Researcher: The target is a viral minor tail protein, or possibly one domain of it.

Target sequence: MSVSINIGHTPNYATVYVGSLRLEFSYQTVIAFYGPDDSAVSVNAWGPTTGKHLNRVDGGDKANRVERDEFTRRLDAQLSKIGLS

Starting nanobody, numbered sequentially along the chain: EVQLVESGGGLVQPGGSLRLSCAASDYTYITLAMGWYRQAPGKGREFVAAIYLEGSTRYADSVKGRFTISRDNSKNTVYLQMNSLRAEDTAVYYCAALLITIRVELYWGQGTQVTVSS

Modelled complex:
Amino acid sequence: MSVSINIGHTPNYATVYVGSLRLEFSYQTVIAFYGPDDSAVSVNAWGPTTGKHLNRVDGGDKANRVERDEFTRRLDAQLSKIGLS
Amino acid sequence: EVQLVESGGGLVQPGGSLRLSCAASDYTYITLAMGWYRQAPGKGREFVAAIYLEGSTRYADSVKGRFTISRDNSKNTVYLQMNSLRAEDTAVYYCAALLITIRVELYWGQGTQVTVSS
């Protein structure tokens, strides 16, 4: 299973690929995922810096963001599909 | 809570060697990847080397043949052996780890300074 961690000029933001799953990190936390058959962007449960990271991810489309409990459940399902849970 | 602790930085002359260590504080997780990034003054943070769950490694072109990443799975520790050091290797070196704990998380260490100077 391939893994890559990609960081650019945006502080505390990273894009991570784990096999077919793409993850967007703010600090140490996944704020968006794009998996084999599901994807989601989290609501902002943190502060303004994570808000900027989220806006980078989805262009500020707050209406389609997912509450943390549902986001986490769906992310865990995608991790399971690629053999990591 | 997982903490990454880097060590092994310091001042060294060109052509010298240093060995960086990064130890993770908790043994109850799966390590998908661990690696090293560096940041020189006034520059962005750049990739140096990584080691992955399956044991494969990657290196930035600028360090290939001079740096070697390795892992001691019994201690959840990753090492960066840096040989033939050059002035351009001067930077703060950060450890990064992609871990599965309760969920997938990306951790960074606080950084260790490496200075290559005559």

Modeller: All the structures and binding changes here are computational predictions, not experimental observations.

Researcher: Is binding lost with L32G and Y107L in the binder?

Modeller: No, predicted binding stays about the same. The substitutions remove a side chain from CDR1 and an aromatic ring from CDR3. Neither sequence settles into a reliable position on the target, so there are no contacts to compare. The starting design remains the baseline.

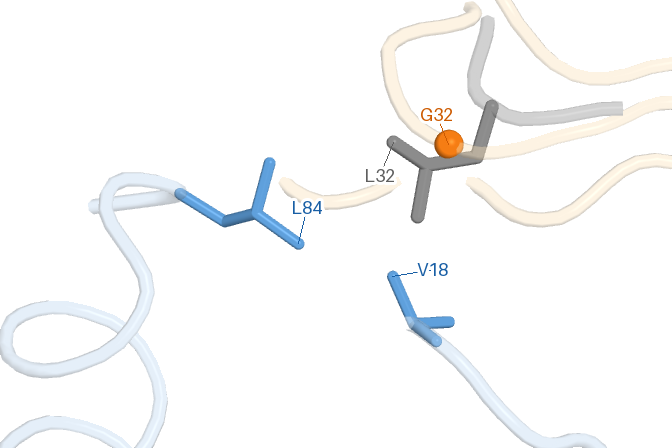
L32G near target V18 and L84, with the old side chain gray, the new one orange and target residues blue. Only one of the repeated predictions is pictured each time, with dashes for its possible hydrogen bonds; some don't hold up in repeat predictions, and the text doesn't count them.

Researcher: Describe the change in predicted affinity resulting from L98M.

Modeller: Predicted affinity falls. This CDR3 position trades a branched hydrophobic side chain for a longer, more flexible one. The binder's placement is still uncertain, so contacts cannot explain the decline. L98 stays.

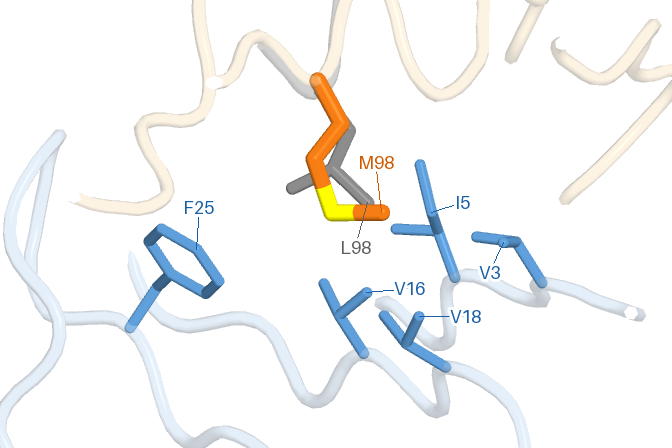
L98M with target V3, I5, V16, V18 and F25.

Researcher: Do L32Y and I100L together favour binding or disfavour it?

Modeller: They strongly favour it in the prediction, and a well-defined complex appears. In CDR1, Y32 lies against target V3 and L84, while L100 in CDR3 meets target V18 and L84. A broad ring and a differently branched aliphatic side chain may jointly fit this hydrophobic patch, though their contributions can't be separated. This variant becomes the baseline.

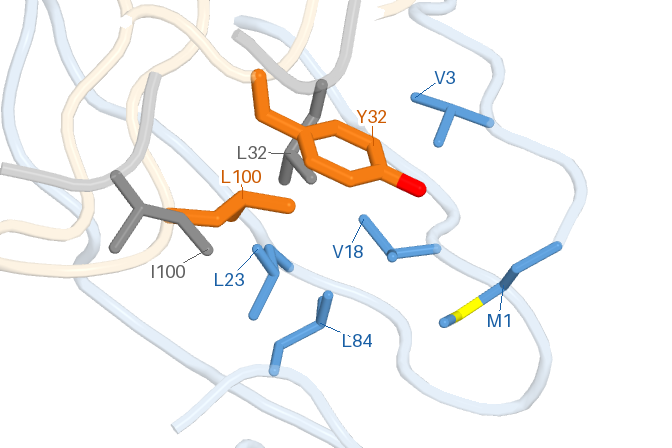
L32Y and I100L with target V3, V18 and L84.

Researcher: Would L106K make the binder better?

Modeller: Probably not; it looks much worse. In the baseline, CDR3's L106 rests against target I5 and F25 and makes a backbone-to-backbone hydrogen bond with target Q28. With lysine, no dependable binding arrangement remains. Burying a charge among those nonpolar side chains would be costly, which may contribute.

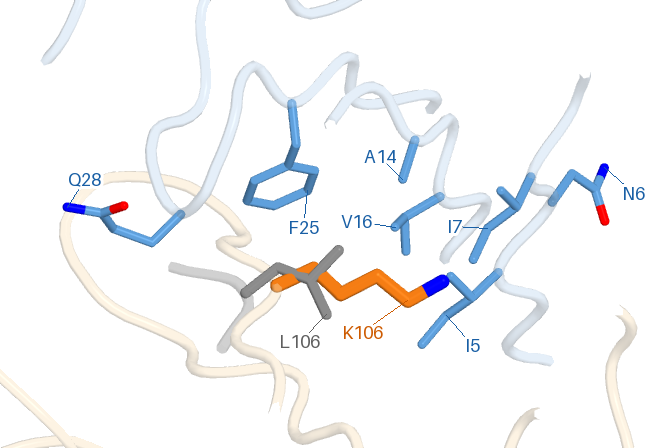
L106K laid onto the earlier design's pose, with target I5, F25 and Q28.

Researcher: How does L106V change affinity for the target?

Modeller: It probably lowers it sharply, and the complex is again poorly defined. Valine is hydrophobic, so charge can't be the whole story at this position. Being shorter and branched next to the backbone, it may fail to reach target I5 and F25 as leucine does.

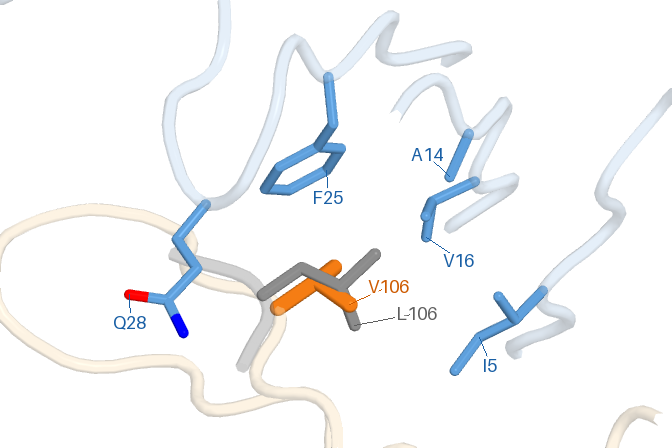
L106V with target I5, F25 and Q28.

Researcher: What's the effect of L100I plus L106V on binding?

Modeller: Negative, and strongly so in the prediction. The baseline's L100 covers target V18 and L84, and L106 covers target I5 and F25, but this variant has no clear placement. L106V does comparable damage alone, so the pair reveals little about isoleucine at 100.

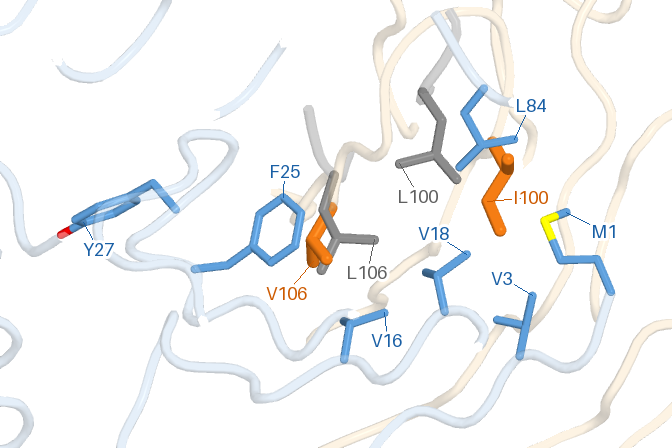
L106V and L100I with target V3, V16, V18, F25 and L84.

Researcher: Is binding lost with L100I and I102N?

Modeller: Yes, predicted binding declines steeply, and the arrangement becomes uncertain. Binder I102 has no consistent target contact to lose, whereas L100 sits against target V18 and L84. That casts suspicion on the altered branching at 100, but asparagine at 102 could also disturb the CDR3 loop. Neither is carried forward.

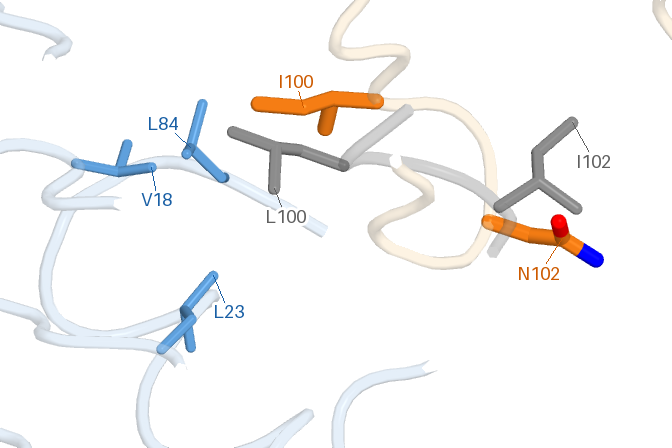
L100I and I102N with target V18, L23 and L84.

Researcher: Describe the change in predicted affinity resulting from L106M.

Modeller: Predicted affinity falls a long way, with no reliable complex. Methionine is nonpolar and close to leucine in size, but unbranched and more flexible. Taken with lysine and valine, this suggests that the site by target I5 and F25 is selective about shape as well as hydrophobicity.

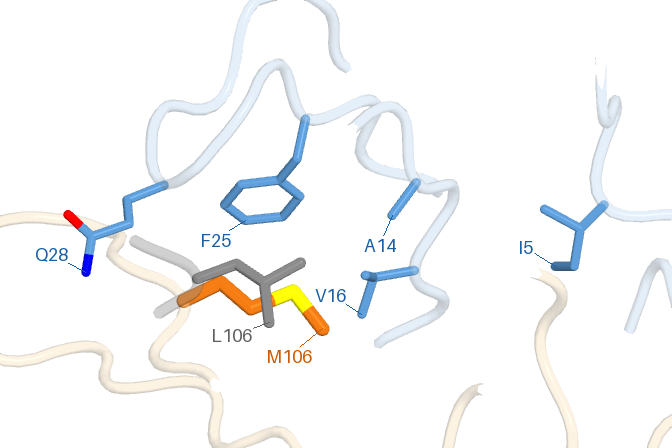
L106M with target I5, F25 and Q28.

Researcher: Do R58Y, E105H and Y107T favour binding or disfavour it?

Modeller: They heavily disfavour it in the model. In the baseline, CDR2's R58 hydrogen-bonds to the backbone of target V3. In CDR3, E105 grazes target F25 and Q28, and Y107 leans on Q28. The variant has no trustworthy placement. Losing the arginine's bond or the ring at 107 could matter, but no single substitution can be blamed.

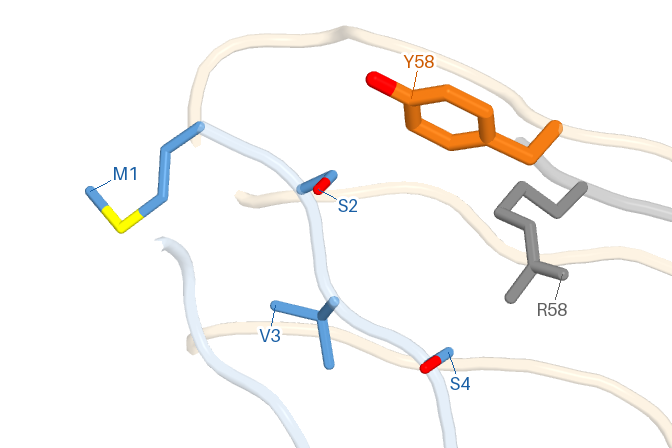
R58Y with target M1, S2, V3 and S4.

Researcher: Would L100D with V104P make the binder better?

Modeller: Probably not; it looks far worse, and the complex loses definition. Aspartate brings a charge to where L100 meets target V18 and L84. Proline restricts the CDR3 backbone where V104 nestles against target F25, V30 and L75. Either could plausibly disrupt this hydrophobic contact surface.

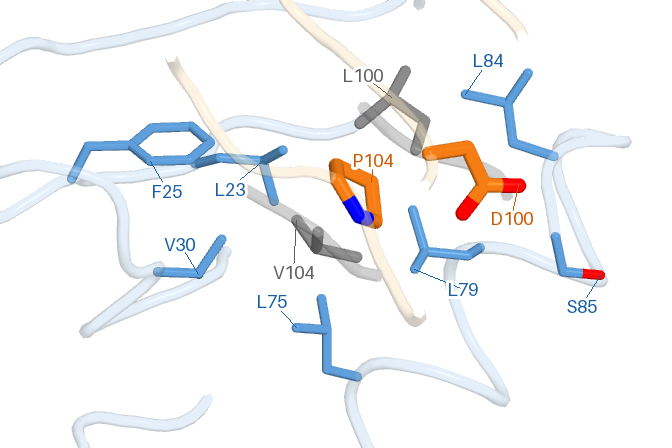
V104P and L100D with target F25, V30, L75 and L84.

Researcher: How do L100F and V104M change affinity for the target?

Modeller: They probably lower it greatly. Both substitutions keep nonpolar character while adding bulk, yet the binder no longer docks convincingly. The spaces that L100 and V104 occupy, by target V18 and F25 respectively, may not take both larger side chains at once. The baseline is unchanged.

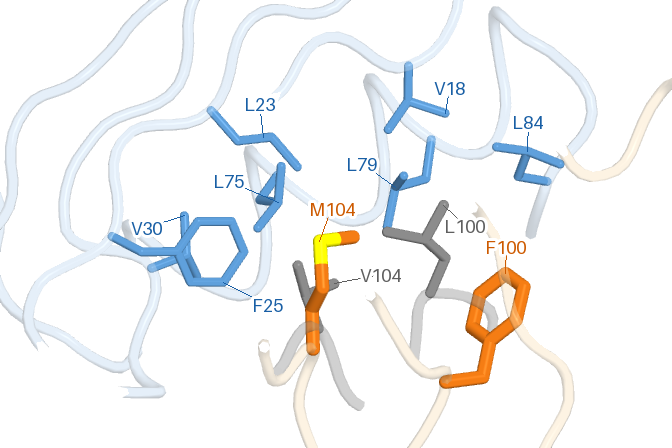
V104M and L100F with target V18, F25, V30, L75 and L84.

Researcher: What's the effect of V104L on binding?

Modeller: Negative, as predicted here. Valine fits against target F25, V30 and L75, whereas leucine only brushes target L23, Q28, V30, L75 and L79, and the binder shifts. Binder Y52, L98 and L106 pick up target V18, L23 and V16, respectively, but binder Y32, Y37 and R45 lose target V3, I5 and I7. The extra length seems to push the interface out of register, so V104 stays.

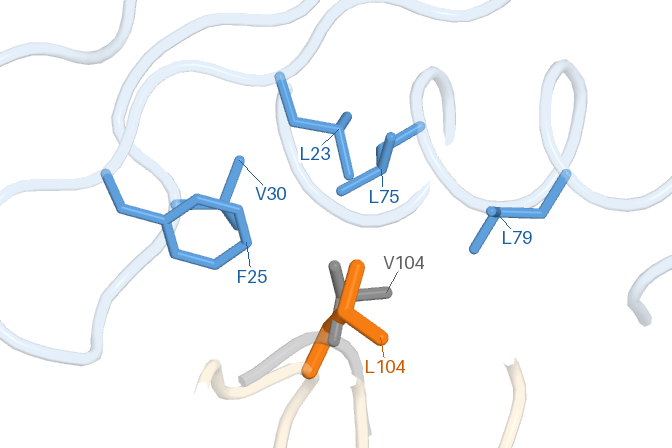
V104L with target L23, F25, V30, L75 and L79.

Researcher: Is binding lost with Y52V?

Modeller: No, it's predicted to be gained. CDR2's Y52 both touches target V3 and hydrogen-bonds to its backbone, while valine keeps only the nonpolar contact. Elsewhere, binder R45 gains target P11, and L100 loses target L84. The hydrogen bond appears dispensable, perhaps because a compact side chain lets the surfaces settle together better. This is the new baseline.

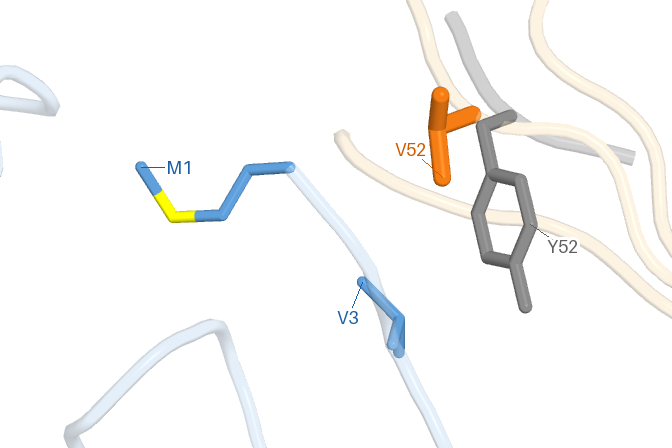
Y52V with target M1 and V3.

Researcher: Describe the change in predicted affinity resulting from Y32R and Y107E.

Modeller: Predicted affinity drops sharply, leaving no well-defined complex. Binder Y32 now spans target V3, V18 and L84, and Y107 rests on target Q28. Both rings give way to charged side chains. Arginine seems a poor match for the hydrophobic patch, although glutamate may share the responsibility. Both tyrosines stay.

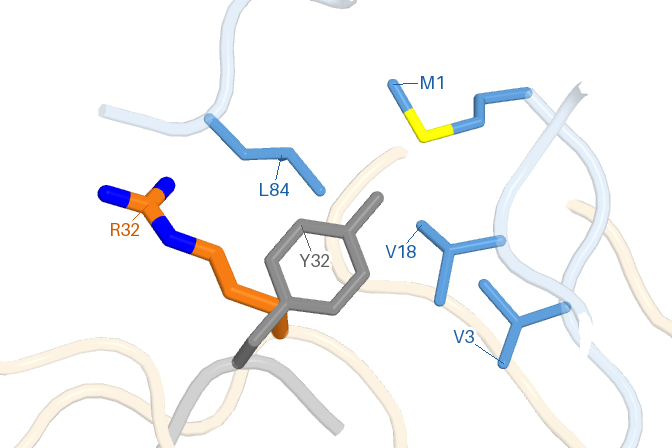
Y32R with target V3, V18 and L84.

Researcher: Does V104W favour binding or disfavour it?

Modeller: It strongly disfavours predicted binding, and the binder's position becomes unclear. Tryptophan is far larger than the valine tucked against target F25, V30 and L75. Since even leucine displaces the binder, the simplest inference is that this site has little spare room.

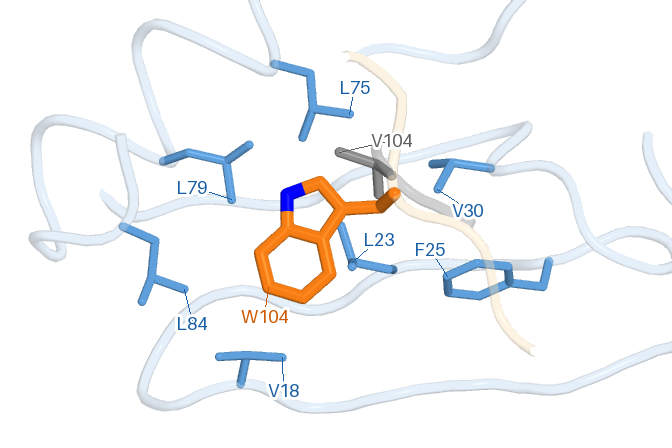
V104W with target F25, V30, L75 and L79.

Researcher: Would G35L make the binder better?

Modeller: Probably not; it looks unchanged. G35 in CDR1 makes no lasting contact, and leucine there reaches target I5. However, binder L106 loses its own contact with I5, so one hydrophobic contact may simply replace another. The baseline keeps glycine.

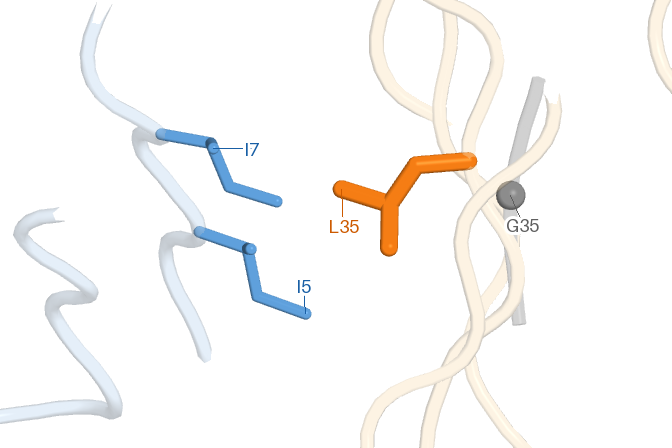
G35L with target I5 and I7.

Researcher: How do T28P and L106F change affinity for the target?

Modeller: They probably raise it. F106 retains leucine's contacts with target I5 and F25 and the backbone bond to Q28, and adds target A14 and V16. Binder L100 moves from target V18 to L79. The flat ring may fill its site more fully, but proline at binder position 28, although making no consistent target contact, could help by stiffening CDR1. Both enter the baseline.

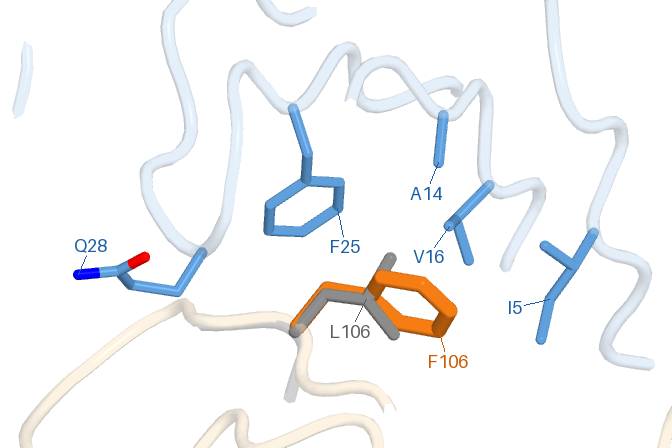
L106F with target I5, A14, V16, F25 and Q28.

Researcher: What's the effect of I102G on binding?

Modeller: Positive, according to the prediction. Neither residue holds a contact with the target, yet binder Y37 gains target I7 and L100 regains target V18. Glycine may let CDR3 turn more comfortably and so position other side chains, an indirect effect that the contacts can't confirm. G102 joins the baseline.

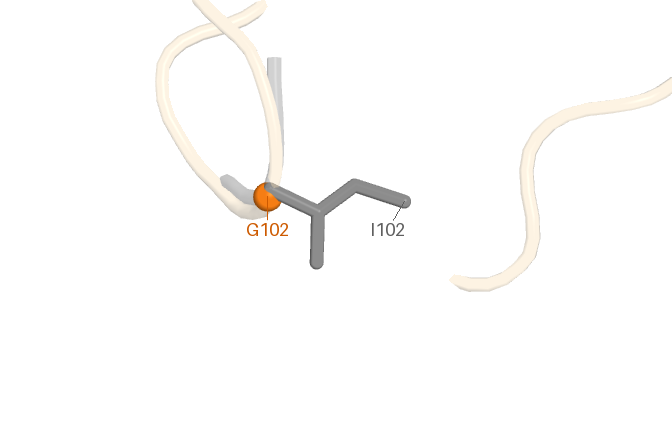
I102G, with no target residue close enough to be drawn.

Researcher: Is binding lost with G35L, S56G and F106L?

Modeller: No, the prediction is a gain, and all three are kept. L35 reaches target I5, which glycine does not. L106 gives up phenylalanine's contact with target A14 but keeps I5, F25 and the backbone bond to Q28. Position 56 in CDR2 has no regular contact either way, and binder W108 loses a hydrogen bond to the backbone of target P11. Both leucines now share I5, unlike with G35L alone on an earlier baseline. That may help, but the credit can't be assigned.

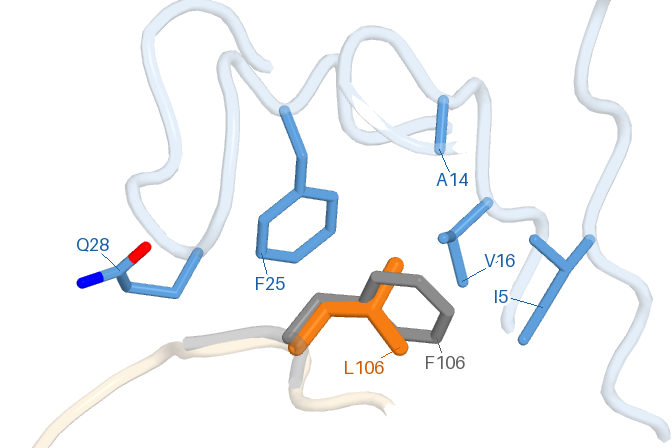
F106L with target I5, A14, V16, F25 and Q28.

Researcher: Which design comes out best overall?

Modeller: This latest variant, which is predicted to bind far better than the start and has a confidently modelled interface. It carries T28P, L32Y, G35L, Y52V, S56G, I100L and I102G, with leucine restored at 106.

Its sequence is: EVQLVESGGGLVQPGGSLRLSCAASDYPYITYAMLWYRQAPGKGREFVAAIVLEGGTRYADSVKGRFTISRDNSKNTVYLQMNSLRAEDTAVYYCAALLLTGRVELYWGQGTQVTVSS

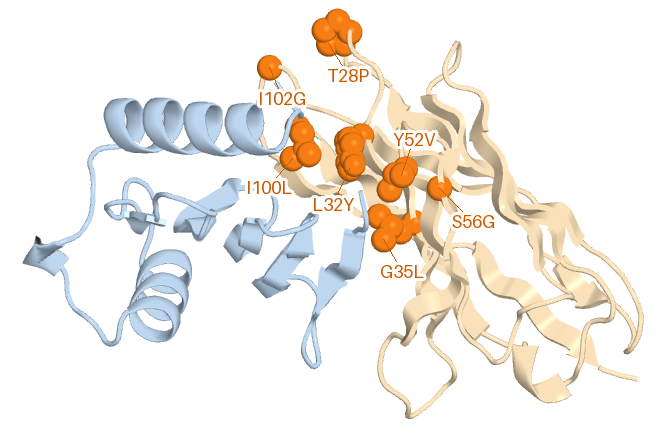
The whole final complex, with the target pale blue, the binder pale orange and side chains that differ from the start as orange spheres.

Researcher: What does this target want from a binder?

Modeller: The predictions favour closely fitted hydrophobic side chains over its nonpolar strands and neighbouring helical residues. In CDR3, that means a compact valine at 104 against target F25, V30 and L75, and leucine at 106 against I5 and F25, where phenylalanine also appears acceptable. Binder L98 covers target V16 and F25, L100 meets L79, and Y107 rests on Q28.

Around target V3, they favour an aromatic Y32 that also reaches V18 and L84, flanked by the small A33 and V52. Binder L35 and framework Y37 cover target I5, while framework R45 and W108 cover I7 and P11. Hydrogen bonds to the target's backbone complete the fit, from binder R58 to V3, Y37 to I5 and L106 to Q28. Away from the contacts, glycine is favoured at 102.

The predictions argue against extra bulk at 104, against lysine, valine or methionine at 106, and against methionine at 98. Charges at 32 and 100 also look unwise, though that evidence comes only from combined substitutions.